# Reshaping a nanobody against a TrmB N-terminal domain protein

We began with a nanobody of 116 residues that had no settled way of sitting on its target. That target was a transcription regulator TrmB N-terminal domain-containing protein from unclassified Chloroflexota, possibly just one domain of it.

The target: MSSQVLQADAMRNSKVRPWTFLTYHGRVLVYLVKHPQATCREIAQEAGVTERAIQKVIHDLIADGYIIRQKVGRGNNYQIHPELPMRHRMEREHAVGDLIRALG

The starting nanobody: EVQLVESGGGLVQAGGSLRLSCAASGSISSIESMGWYRQAPGKQRVVVASINHHGSIYYSNSVKGRFTISRDNAKNTVYLQMNSLKPEDTAVYYCWLYDDDYRLYWGQGTQVTVSS

Backbone model:
């Protein structure tokens, strides 16, 4: 068996856990910039999680001051604070607006 | 590029008033929002106020009722009227501008000092 075949088999690791670069907090924040009137159902559908999980994420973002939720008719409108720093000390030199710029 | 020029900072006694201005110039895309944050020595950045292109306004709880943000769209200028100033308001105040291309611009900051 050639070394190329062995290397190809090793590279086909079906047990690798999927991961992503962003937390759901980051994804929801970026999504709301472009979809400021999105419902929790719509966000959950896009993110592939439950509405309850999205409600928790939105609650965290509001509680820590990253977004504002306002009632508009029977729905909500969201605004962000682009001037606020990222949360983690490794990222705090950058504002939330920089994240939006990179991904928007 | 966009340049932000702040003015109006200074030293004032507690209970006094100041008016900050921030004029935007240069190659400005459509403005989504403008606003102010502040930073005191040894402290993290604090949201103060913002106004978006629809005229919706936000104030942090620490300044609501005392500060008023306004905008002159013709001049691309944002103002912050600061009344009933407290020593806790002492900070460098920074203007910012967020455009429709998701670019964020910062002023150089203006010092506000409130003496007791």
């Amino acid at each position: 068996m050639s070394s190329q075949v062995l290397q190809a088999d090793a590279m086909r690791n079906s047990k690798v856990r999927p991961w992503t670069f962003l937390t759901y907090h980051g994804r929801v924040l970026v999504y709301l910039v472009k979809h400021p009137q999105a419902t929790c159902r719509e966000i959950a559908q896009e993110a592939g999680v439950t509405e309850r999980a999205i409600q928790k994420v939105i609650h965290d973002l509001i509680a820590d001051g990253y977004i504002i939720r306002q009632k508009v008719g029977r729905g909500n409108n969201y605004q962000i604070h682009p001037e606020l720093p990222m949360r983690h000390r490794m990222e705090r030199e950058h504002a939330v607006g920089d994240l939006i710029r990179a991904l928007g | 590029e966009v340049q932000l020029v702040e003015s109006g900072g200074g030293l004032v006694q507690a209970g006094g008033s100041l008016r900050l201005s921030c004029a935007a110039s240069g190659s400005i895309s459509s403005i989504e929002s403008m606003g102010w944050y502040r930073q005191a020595p040894g402290k993290q950045r604090v949201v103060v106020a913002s106004i978006n292109h629809h005229g919706s306004i936000y104030y942090s709880n620490s300044v609501k009722g005392r500060f008023t943000i306004s905008r002159d769209n013709a001049k691309n200028t944002v103002y912050l009227q600061m009344n009933s100033l407290k020593p806790e308001d002492t900070a460098v105040y920074y203007c910012w501008l967020y455009d429709d291309d998701y670019r964020l611009y910062w002023g150089q900051g203006t010092q506000v000092t409130v003496s007791s």

Every structure and outcome you will meet here is a computed prediction, plausible but never measured. Numbering runs sequentially along each chain, with no antibody scheme. In each round, a script made substitutions in the best design so far, which I'll call the baseline.

## Round 1: Y98D and R103L

After Y98D and R103L, both in CDR3, the binder was predicted to hold the target more loosely than the baseline did. An aromatic ring became a small acid, and a positive charge became a hydrophobic side chain. Neither design had a reliable placement, so contacts could not tell us why.

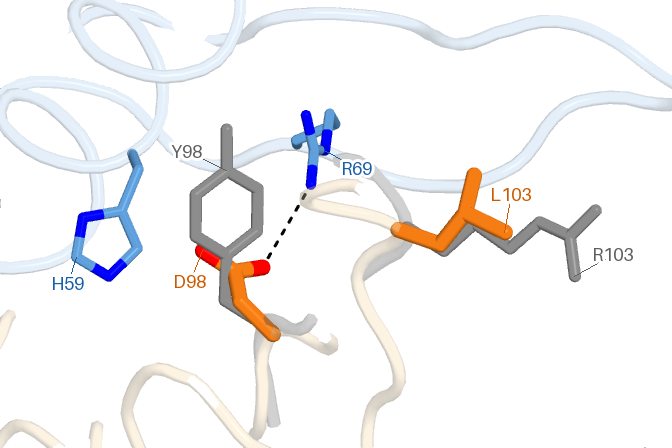
Y98D and R103L near target H59 and R69, with the old binder laid onto the new pose, old side chains in gray, new ones in orange and target residues in blue. Only one of the repeated predictions is pictured each time, with dashes for its possible hydrogen bonds; only those that persist from model to model count as bonds in the text.

## Round 2: Y58A and W96K

There was reason to expect that Y58A in CDR2, together with W96K in CDR3, made binding weaker. Both removed large aromatic surfaces, but with the pose still unresolved, I could not blame either one.

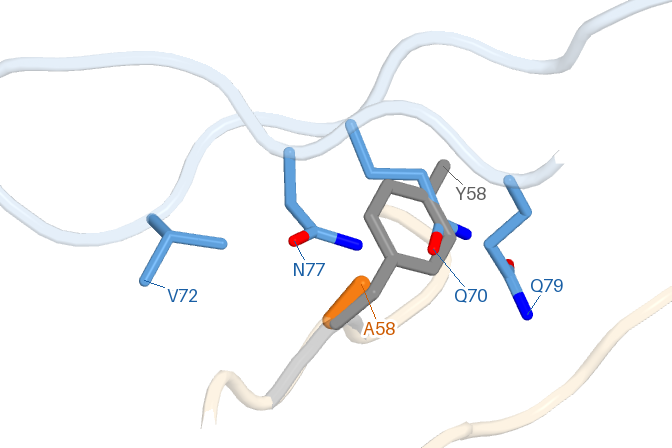
Y58A near target Q70, V72, N77 and Q79, with the old binder laid onto the new pose.

## Round 3: Y102W

Next came Y102W, in CDR3, and the computed verdict was a loss. The larger ring system brought no dependable pose, and we kept the tyrosine.

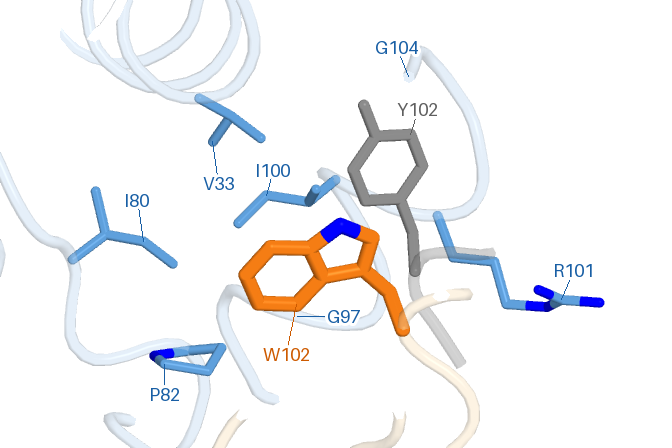
Y102W with target V33, I80, P82, G97, I100, R101 and G104.

## Round 4: Y98N

With Y98N, the binder's modelled grip was looser than the baseline's. A small, neutral amide stood in for the ring, and the nanobody's position remained uncertain.

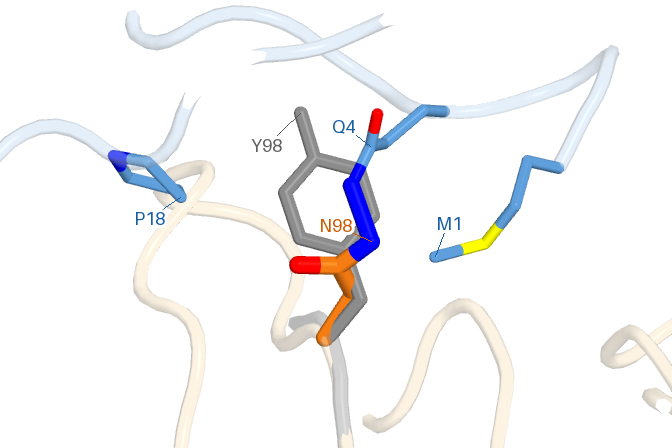
Y98N near target M1, Q4 and P18, with the old binder laid onto the new pose.

## Round 5: Y98E and L104W

Y98E and L104W together were expected to weaken binding. CDR3 gave up a ring for an acid at one position and acquired a bulky ring at another, again without an interface we could interpret.

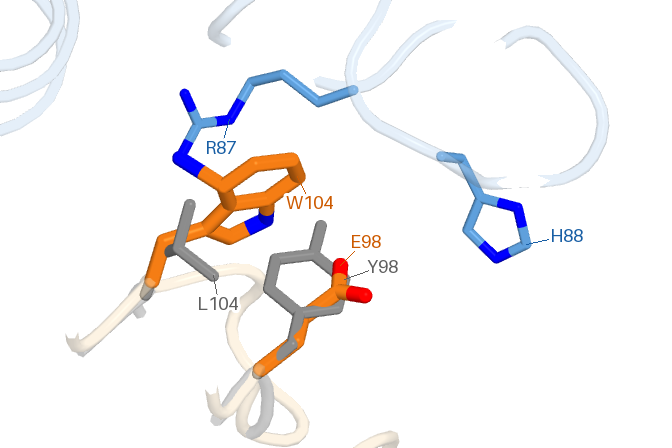
Y98E and L104W near target R87 and H88, with the old binder laid onto the new pose.

## Round 6: Y102V

For Y102V, the prediction came back as a loss. Valine is short and branched where tyrosine is long and flat, but no trustworthy pose linked that difference to the result.

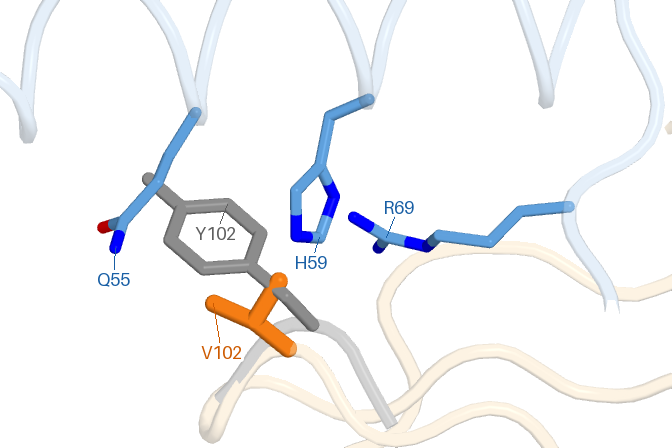
Y102V near target Q55, H59 and R69, with the old binder laid onto the new pose.

## Round 7: Y98I and Y102F

After Y98I and Y102F, the predicted hold was looser than the baseline's. Both substitutions made CDR3 more hydrophobic, yet the binder stayed unplaced. The starting design remained our baseline.

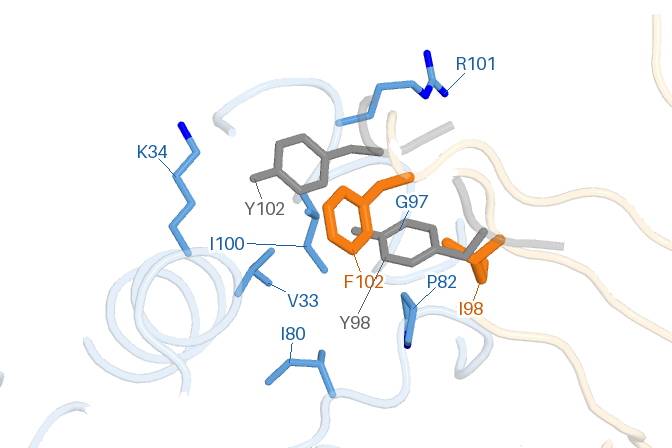
Y98I and Y102F with target V33, K34, I80, P82, G97, I100 and R101.

## Round 8: S33Y and Y98W

There was reason to expect that S33Y in CDR1, with Y98W in CDR3, made binding much stronger. Now we had a pose to look at. The binder's Y33 rested against target I80 and P82 and hydrogen-bonded to the backbone of I80. Its W98 lay against the same pair, and also against the target's helical residues V33, G97 and I100.

Notice that this patch is largely nonpolar, and that glycine, having no side chain, leaves room for a broad ring. Tryptophan plausibly covered it well, while tyrosine could both extend the cover and reach a backbone partner. Because the substitutions arrived together, I could not divide the credit. Both went into the new baseline.

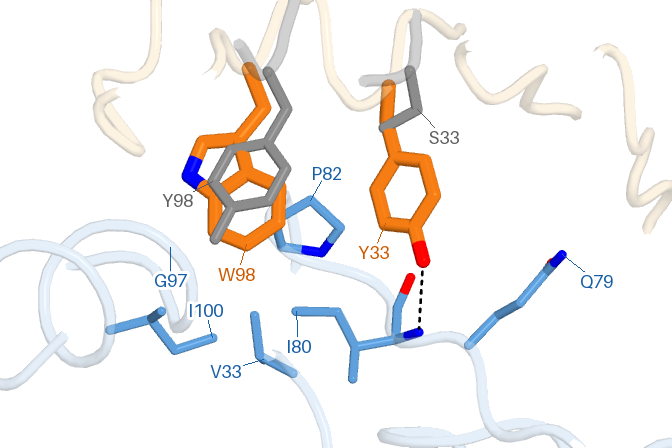
S33Y and Y98W with target V33, Q79, I80, P82, G97 and I100.

## Round 9: Y102D

The computed verdict on Y102D was a large loss. The binder's Y102 had leaned on target V33, I100 and R101, and with aspartate the whole pose became uncertain. You might have hoped for a salt bridge to that arginine, but a short, charged side chain was probably a poor replacement beside valine and isoleucine.

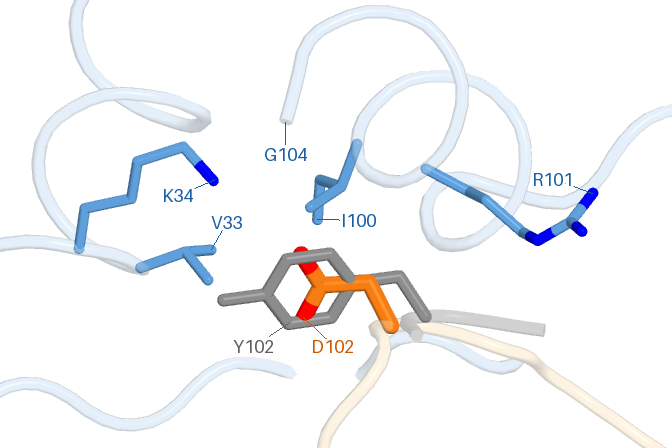
Y102D with target V33, K34, I100, R101 and G104.

## Round 10: L104W

After L104W, the binder was predicted to hold on more loosely than the baseline. Leucine had touched target P82 and G97. Tryptophan kept those, reached E83 and A95, and hydrogen-bonded to the target's D98.

But look at the rest of the binder. Its R45 lost a hydrogen bond to the backbone of target E83, and its V47 left target H81 and L84 for E83. Binder Y37 and S50 formed new hydrogen bonds to E83, Y37 through that residue's backbone. My inference is that the extra bulk shifted the framework into a less favorable fit. Leucine stayed.

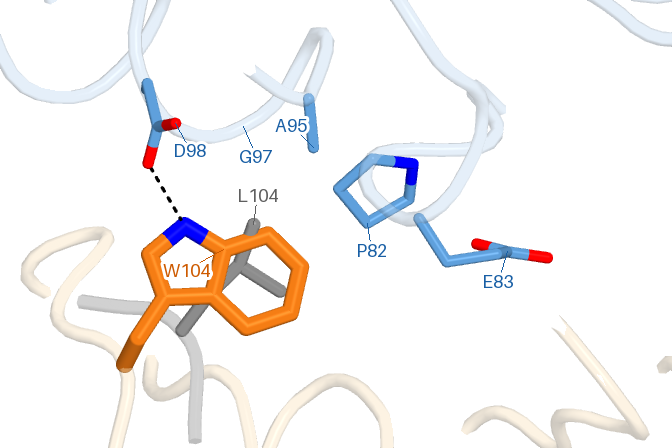
L104W with target P82, E83, A95, G97 and D98.

## Round 11: Y102S

Y102S was expected to make binding weaker. Serine still met target R101 but no longer reached V33 or I100. Elsewhere, binder Y33 came away from target P82, and binder W98 from target V33. The tyrosine may therefore have been steadying the other rings as well as making its own contacts.

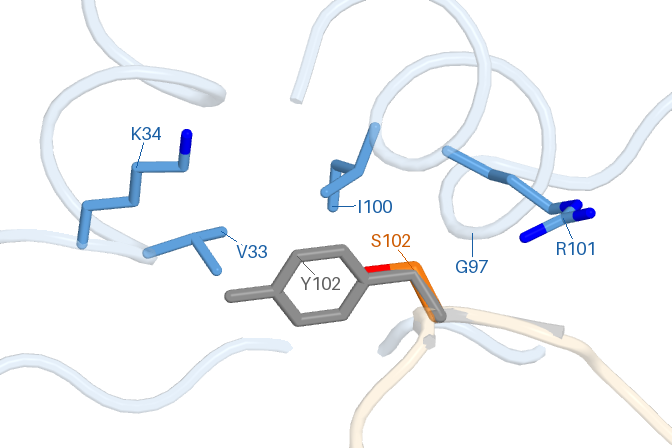
Y102S with target V33, K34, G97, I100 and R101.

## Round 12: Y102F

We then had Y102F by itself, and the predicted result was a large loss. Removing only the hydroxyl left no reliable pose, even though the ring that had met target V33, I100 and R101 was still there. The contacts did not explain this, since no hydrogen bond had been seen for that hydroxyl. Evidently a ring alone was not enough in the model.

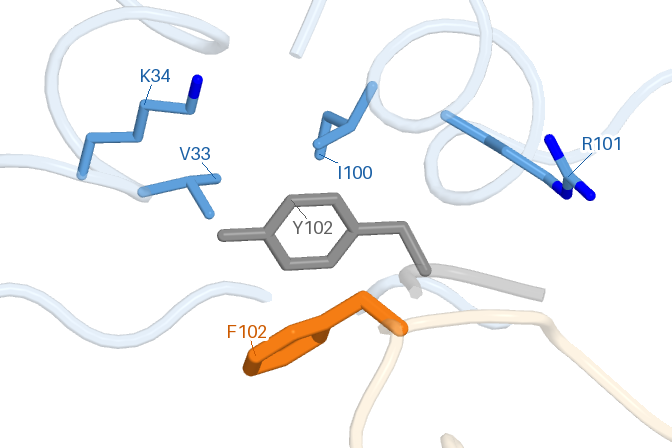
Y102F near target V33, K34, I100 and R101, with the variant laid onto the earlier design's pose.

## Round 13: S56N

With S56N, in CDR2, the binder was predicted to hold the target more tightly than the baseline did. Serine had only grazed target Q79, on a strand, whereas asparagine settled against it. The binder's W98 also gained a hydrogen bond to the backbone of target G97. A somewhat longer polar side chain seemed to suit this polar edge, and we carried it forward.

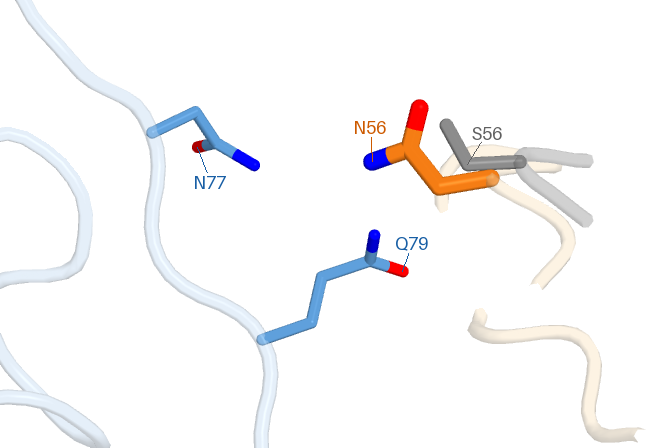
S56N with target N77 and Q79.

## Round 14: D101N

There was reason to expect that D101N, in CDR3, strengthened binding. Before and after, this binder residue made a backbone hydrogen bond with the target's R101, so the contacts offered no explanation. Removing a negative charge near an arginine might sound costly, but the aspartate had shown no salt bridge to lose. N101 joined the baseline.

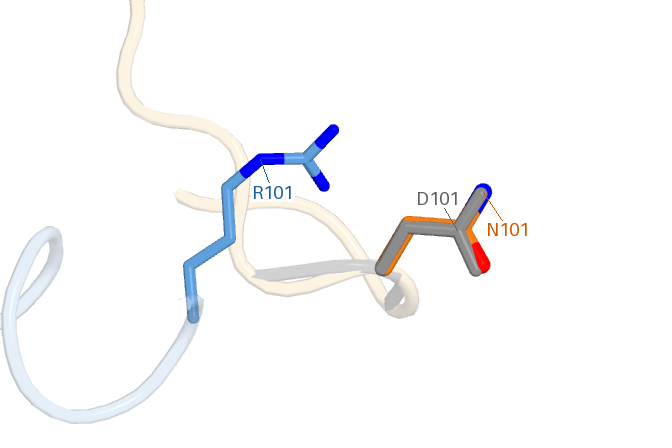
D101N with target R101.

## Round 15: W96N

For W96N, the computed verdict was a large loss. The binder's W96 had lain against P82 and E83 in a target loop, and with asparagine the placement was no longer dependable. Aromatic faces pack well on proline, and a small amide probably could not supply that surface. We kept the tryptophan.

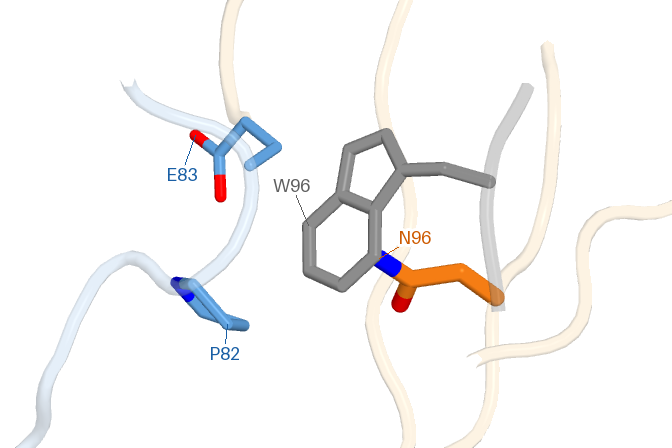
W96N with target P82 and E83.

## Round 16: I57T and W98F

After I57T in CDR2 and W98F in CDR3, the modelled hold was looser than the baseline's. The binder's I57 had only brushed target Q70 and Q79, and threonine brushed Q70 alone. Phenylalanine kept target P82, G97 and I100 but lost V33, I80 and the hydrogen bond to G97's backbone, which needs a donor that its ring lacks. Binder V47 also left target H81, and binder N56 left Q79.

The smaller ring looked the likelier cause, though the paired substitutions could not prove it. Neither was kept.

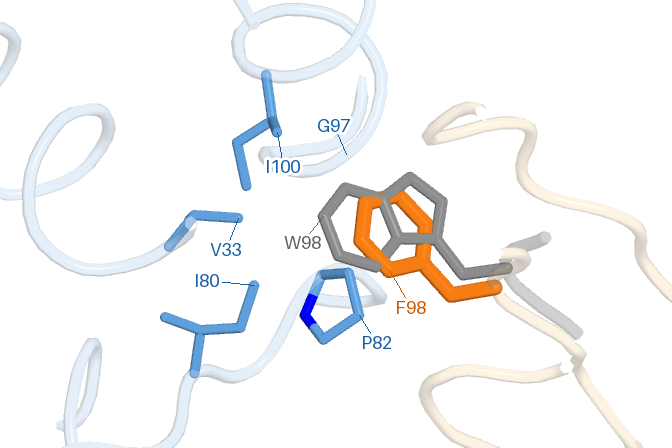
W98F with target V33, I80, P82, G97 and I100.

## What this target wants from a binder

The best design came from round 14 and carried S33Y, S56N, Y98W and D101N. It was predicted to bind far better than the start, although confidence in its interface was only moderate.

The final nanobody: EVQLVESGGGLVQAGGSLRLSCAASGSISSIEYMGWYRQAPGKQRVVVASINHHGNIYYSNSVKGRFTISRDNAKNTVYLQMNSLKPEDTAVYYCWLWDDNYRLYWGQGTQVTVSS

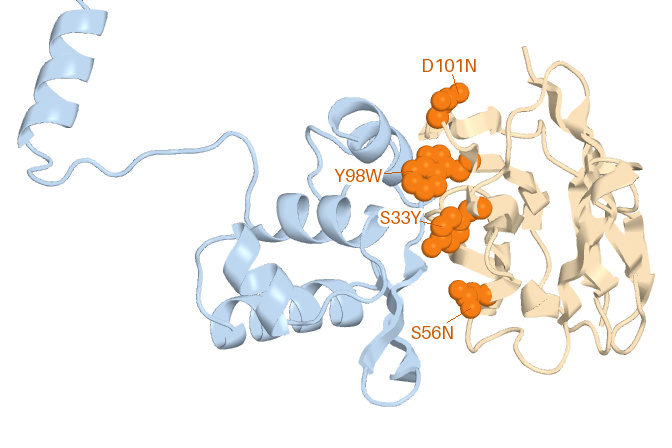
The whole final complex, with the target in pale blue, the binder in pale orange and the side chains that differ from the start as orange spheres.

So what should you take away? The predictions favored aromatic cover around target P82 and the nonpolar surface formed by V33, I80, G97 and I100. In the binder, that meant W96 against the proline, Y33 and W98 combining packing with hydrogen bonds to the target's backbone, and the modestly sized L104 beside them. At binder position 102, they favored tyrosine over every alternative tried, and in the final model it reached target V33, K34, I100, R101 and G104.

At the edges, they favored neutral amides: binder N56, which in the final model touched target Q79 and hydrogen-bonded to N77, and binder N101 beside the target's R101. The binder's Y58 and its framework residues R45, V47 and W106 added support, chiefly along the target loop from H81 to P85, though none was tested alone. Binder R103 packed against target R101 despite their like charges, and whether that hurt remained open.

Finally, the predictions argued against small polar or charged replacements for the binder's rings at 96, 98 and 102, against treating phenylalanine as an equivalent of Y102, and against tryptophan at 104, where added local contacts came with a weaker predicted hold.